The surface covered by the binder was a lysine-rich patch of strands and loops, with an exposed phenylalanine, on the C2 Aida-type domain of human Axin interactor, dorsalization-associated protein. A 70-residue minibinder met it with its first and third helices. All structures and effects described here were computed, and none was measured.

Target sequence: LPRLPSEPGMTLLTIRIEKIGLKDAGQCIDPYITVSVKDLNGIDLTPVQDTPVASRKEDTYVHFNVDIELQKHVEKLTKGAAIFFEFKHYKPKKRFTSTKCFAFMEMDEIKPGPIVIELYKKPTDFKRKKLQLLTKKPLYLHLHQTLH

Starting binder: NGEEEELEEEQDFREWKEQVFPKVEEIVATSGSADLRALGREVLANAGDVKSFRAADDKYAALDERLERQ

The two are predicted to dock like this:
């Protein structure tokens, strides 16, 4: 989605999704990431956004290098809000696209520059109560944040 | 464990329904083939509960295969 208009005293966030590290990344079919912004109760604060299907993948990385524009000024996010990233891929035997894992970034992690985020096993837990790490290996979601 | 796998299957079922239902409902509403409409209704009938997910997916696979043969 396009960037919101600038407002005096308000901050806009652009998140570049660089790449995601997965043990079996090269086997994922038509991979993409769904980005959502949830309040503490798991309710959407902004429209859900999907990346394009990734154009490049390796044995352990899927590369996106796409920008996601947050559809709400940072100051207007409610306490306990988080930005969620669900990695999805096509399962040819079942003929649908399934969430493989997820990550999230809480409001106190919004700051300019690169960040890596832990990956968690599905189901996606928008309330962040029963989190289980996907792997013990150093495989993460790689983001770069820009504030405007 | 079995509780964790059941929760994962519930997300898969929800995501499967979101992608499959619009396609099947369109076929049921608009296809000129009585056989395709009937098969589409079987998909929908089995998709009310995650416990019948496997049966619903099997019917959807059969529907999809018939569509490819047209």
């Amino acid at each position: 989605l396009p960037r919101l208009p600038s407002e005096p005293g308000m901050t806009l966030l652009t998140i570049r999704i660089e790449k995601i590290g997965l043990k079996d990344a090269g086997q994922c079919i038509d991979p993409y990431i769904t980005v959502s912004v949830k309040d503490l109760n798991g309710i959407d604060l902004t429209p859900v956004q999907d990346t394009p299907v990734a154009s490049r993948k390796e044995d352990t990385y899927v590369h996106f290098n796409v920008d996601i524009e947050l559809q709400k000024h940072v100051e207007k996010l409610t306490k306990g809000a988080a930005i969620f990233f669900e990695f999805k891929h096509y399962k040819p035997k079942k003929r649908f696209t399934s969430t493989k894992c997820f990550a999230f970034m809480e409001m106190d992690e919004i700051k300019p520059g690169p960040i890596v985020i832990e990956l968690y096993k599905k189901p996606t837990d928008f309330k962040r109560k029963k989190l289980q790490l996907l792997t013990k290996k150093p495989l993460y979601l790689h983001l770069h944040q820009t504030l405007h | 464990n079995g509780e964790e796998e059941e929760l994962e299957e519930e997300q898969d079922f929800r995501e499967w329904k979101e992608q499959v239902f619009p396609k099947v409902e369109e076929i049921v509403a608009t296809s000129g083939s009585a056989d395709l409409r009937a098969l589409g209704r079987e998909v929908l009938a089995n998709a009310g509960d995650v416990k019948s997910f496997r049966a619903a997916d099997d019917k959807y696979a059969a529907l999809d295969e018939r569509l490819e043969r047209q």

Each round mutated the best design so far, termed the reference. The first introduced Q11L+D64L. Binder Q11, in helix 1, had hydrogen-bonded to target T99 and T124 and rested on P123, while D64, in helix 3, had formed a salt bridge with target R95. With the binder so modified, predicted affinity fell. L11 lay against target K122 and P123, and L64 had no lasting partner. Leucine can form neither hydrogen bonds nor salt bridges through its side chain, which probably explained the loss.

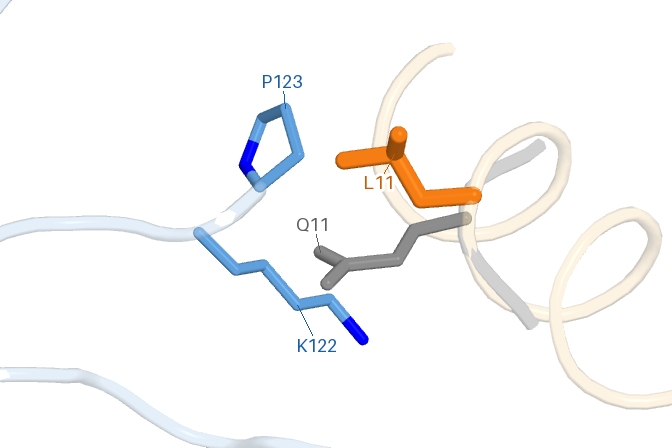
Q11L beside target K122 and P123, with the old side chain overlaid in gray, the new in orange and target residues in blue. Only one of the repeated predictions is pictured each time, with dashes for its possible hydrogen bonds; the description keeps to bonds found in a majority of the models.

Round two tested L7E+W16M+Y60F+D64Y. Binder L7 had touched target P123, W16 had touched F96, and Y60 and D64 had both met R95. Modelled binding worsened. E7 only grazed target K121, M16 met K94 and F96, and both new rings lay against R95. Loss of the salt bridge at position 64, or of binder Q11's bonds to T124, may have been responsible.

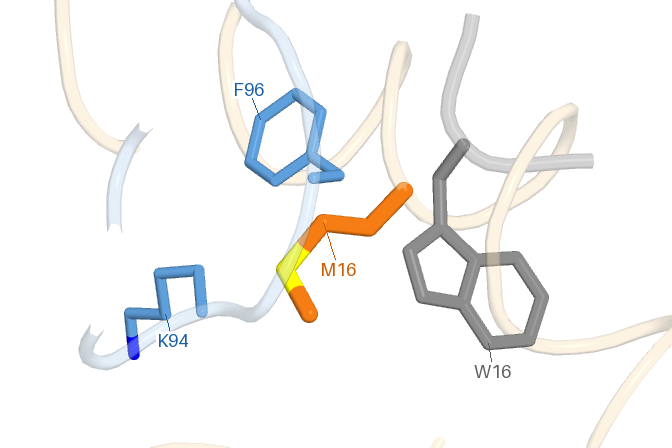
W16M with target K94 and F96.

In round three, L7F+D57Y replaced the leucine on target P123 and an aspartate that skimmed target K94. What the variant did to predicted binding was reduce it. F7 kept P123 and Y57 reached R95, but binder Q11 again lost its bonds to T124, suggesting that the added bulk shifted helix 1.

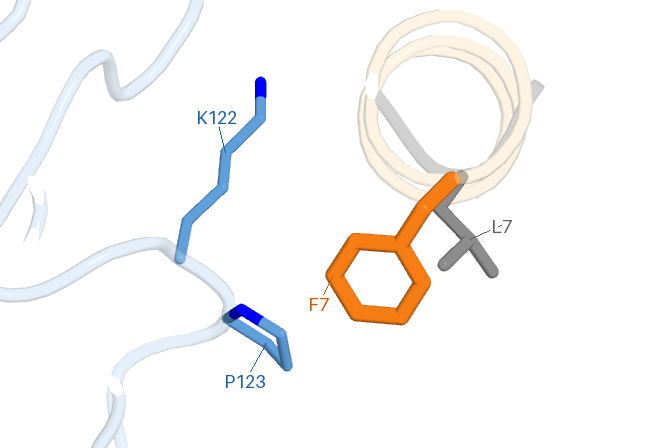
L7F with target K122 and P123.

Round four made the single mutation A61D, at an alanine in marginal contact with target R95. The variant was predicted to be a far weaker binder than the reference. It could not be placed reliably, so no contacts explained why an acid near an arginine fared so poorly.

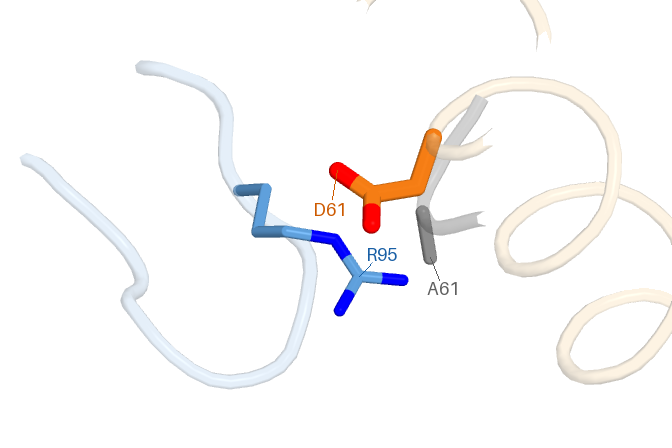
A61D with target R95.

Round five combined L7M+E8Q+Q11L+E15S. Binder L7, E8 and Q11 had lined the target's K122–T124 loop, while E15 had touched F96 and hydrogen-bonded to T99. The computed outcome was a large loss of binding. No dependable arrangement emerged, perhaps because the hydrogen bonds of Q11 and E15 were disrupted together.

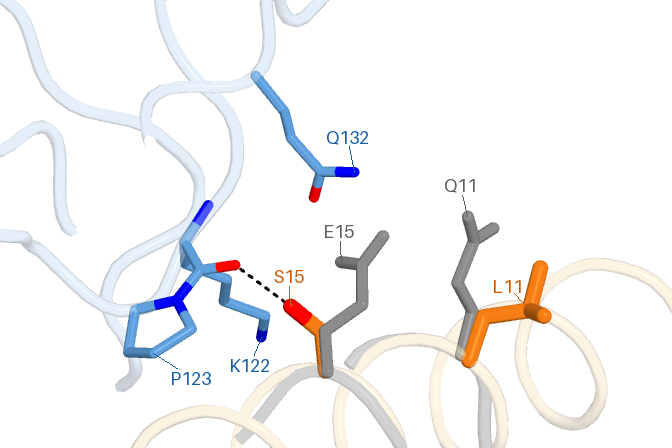
Q11L+E15S with target K122, P123 and Q132.

Round six applied Q11S+E15Y to the two binder residues bonded to target T99. Through these mutations, expected affinity fell sharply. The placement was again uncertain; serine may have been too short, and tyrosine too bulky, to preserve the polar network.

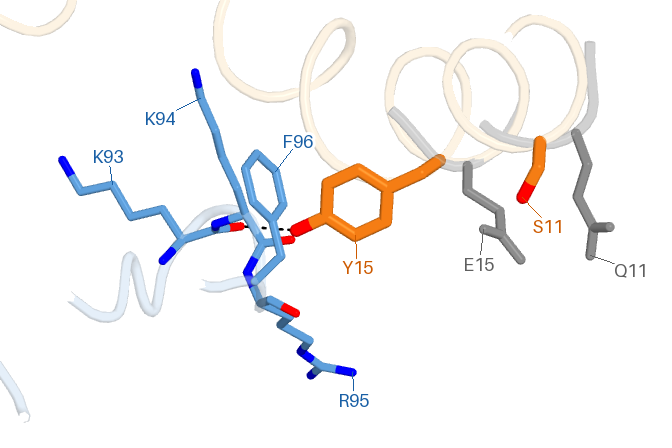
Q11S+E15Y with target K93, K94, R95 and F96.

Round seven examined W16F+A62E, changing the tryptophan on target F96 and an alanine without a stable target contact. Predicted binding improved, and the variant replaced the starting design as the reference. F16 stayed on F96, now joined by binder F53, while E62 found no regular partner. The smaller ring plausibly made room for an aromatic cluster, although neither mutation was tested alone.

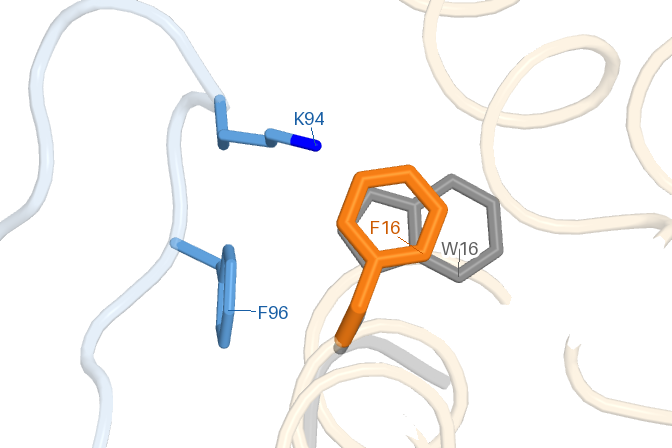
W16F with target K94 and F96.

Round eight brought E4D+D12E+A61V+R66K. Binder E4 had bonded to target Q132, and D12 had engaged K91, K122, F96 and S98; A61 had grazed R95, and R66 had lacked a steady partner. What this set did to modelled binding was improve it, and all four mutations were retained. D4 kept Q132, E12 formed salt bridges with K91 and K94, V61 lay against K94 and R95, and K66 remained unengaged. Binder Q11 also bonded to target E86, and binder E68 paired with R95. Both nonpolar packing and charge pairing may have contributed.

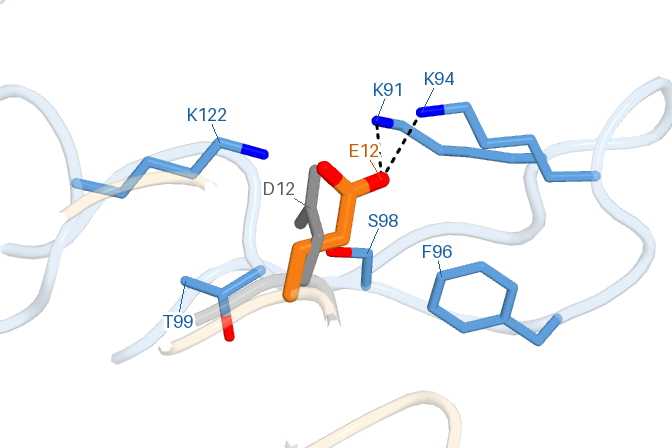
D12E with target K91, K94, F96, S98, T99 and K122.

In round nine, D4H+F53I+E65Y+E68D altered the aspartate bonded to target Q132, a ring on F96 and two glutamates paired with R95. As a variant of the reference, it was predicted to bind far more weakly. H4 still bonded to Q132, but I53 left F96, and Y65 and D68 scarcely reached R95. Binder D57, Y60 and V61 also lost contacts, pointing to a loosening of helix 3.

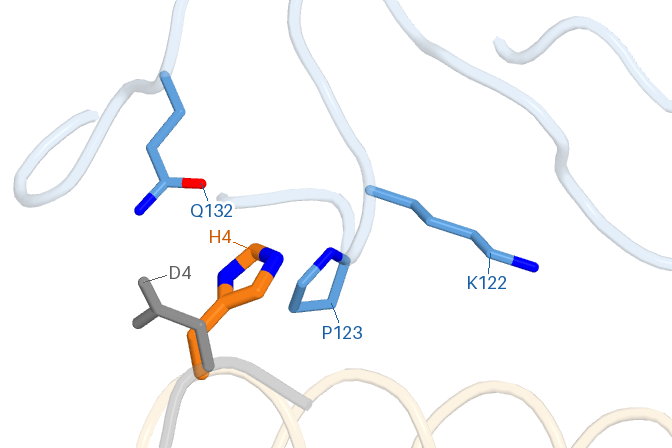
D4H with target K122, P123 and Q132.

Round ten introduced L7A+E8V, where the old residues had rested on target P123 and K122, respectively. The predicted outcome was a slight gain in binding, and the pair was carried forward. A7 touched P123 lightly, and V8 stayed on K122. Smaller side chains may have suited this loop, though the contacts offered no clear explanation.

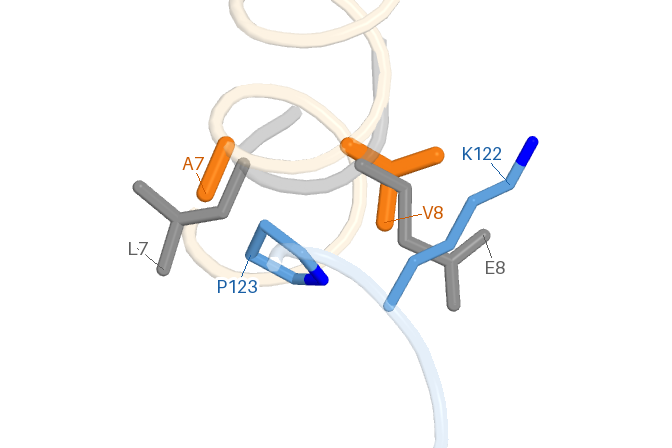
L7A+E8V with target K122 and P123.

Round eleven, Y60F, removed the hydroxyl from a ring lying against target R95. With this change, computed affinity held about steady, and the reference kept its tyrosine. F60 made the same contact, implying that the hydroxyl added little.

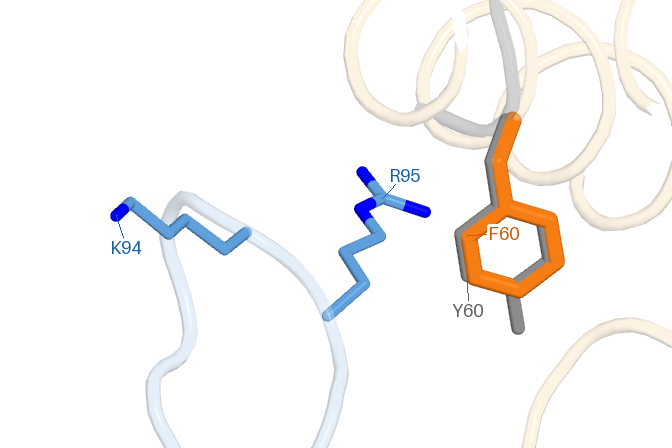
Y60F with target K94 and R95.

Round twelve concerned D57N, at an aspartate resting on target K94. Predicted binding improved slightly, and the mutation entered the reference. N57 preserved that contact and added a hydrogen bond to the K94 backbone, probably because an amide can donate a bond where a carboxylate cannot.

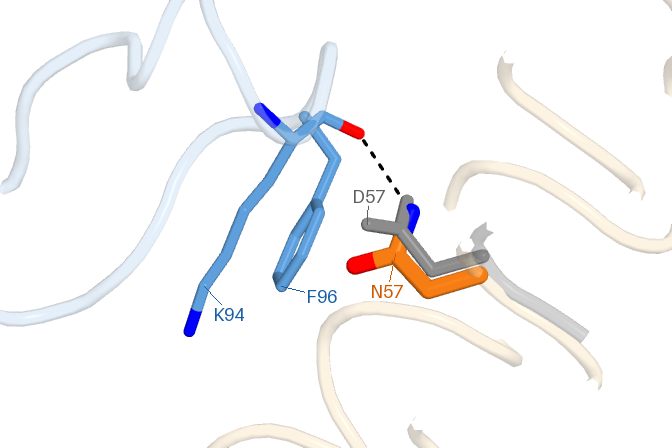
D57N with target K94 and F96.

In round thirteen, E25R+V61E changed a residue with no persistent target contact and the valine on target K94 and R95. What the pair did to expected binding was reduce it. R25 stayed unengaged, E61 touched R95 without forming a salt bridge, and binder Q11 lost its bond to E86. Together with A61D, this suggested that position 61 faced the hydrocarbon stems of the basic residues more than their charged tips.

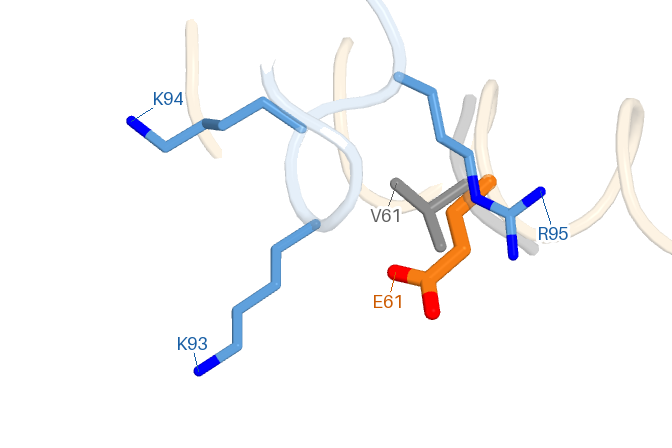
V61E with target K93, K94 and R95.

Round fourteen tested the reversion E12D, at a glutamate by then paired with target K91, K94 and K122. The variant was modelled as about equally effective, and the reference stood. D12 kept the K122 salt bridge and bonded to S98, while binder Q11 regained T99. These hydrogen bonds may have offset the lost ion pairs.

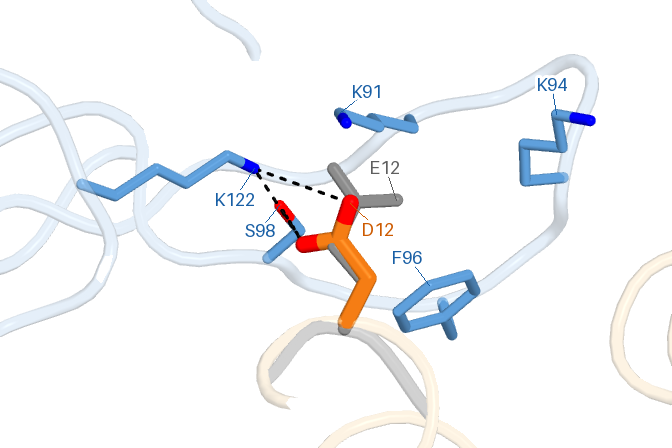
E12D with target K91, K94, F96, S98 and K122.

The best design overall came from round twelve and carried E4D+L7A+E8V+D12E+W16F+D57N+A61V+A62E+R66K. It was predicted to bind far better than the start, with a confidently modelled interface.

Final binder: NGEDEEAVEEQEFREFKEQVFPKVEEIVATSGSADLRALGREVLANAGDVKSFRAANDKYVELDEKLERQ

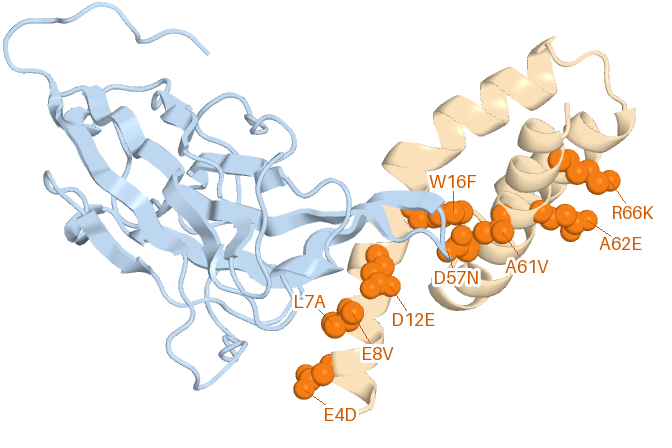
The final complex, with the target in pale blue, the binder in pale orange and mutated side chains as orange spheres.

The predictions favored a binder whose first helix supplied a polar network: Q11 bonding to target E86 and T124, E15 to S98 and T99, and the never-mutated Q19 to T97. Either acid served at binder position 12, among the target lysines, and small nonpolar residues sufficed at 7 and 8. Target F96 was best accommodated by phenylalanines at binder positions 16 and 53. Against target K94 and R95, the preferred third helix offered an amide at 57, an aromatic ring at 60, valine at 61 and acids at 64, 65 and 68. The predictions argued against an acid at 61, despite its basic neighbours. They also discouraged replacing Q11, E15, F53 or the acids paired with R95, although that evidence came only from combined mutations.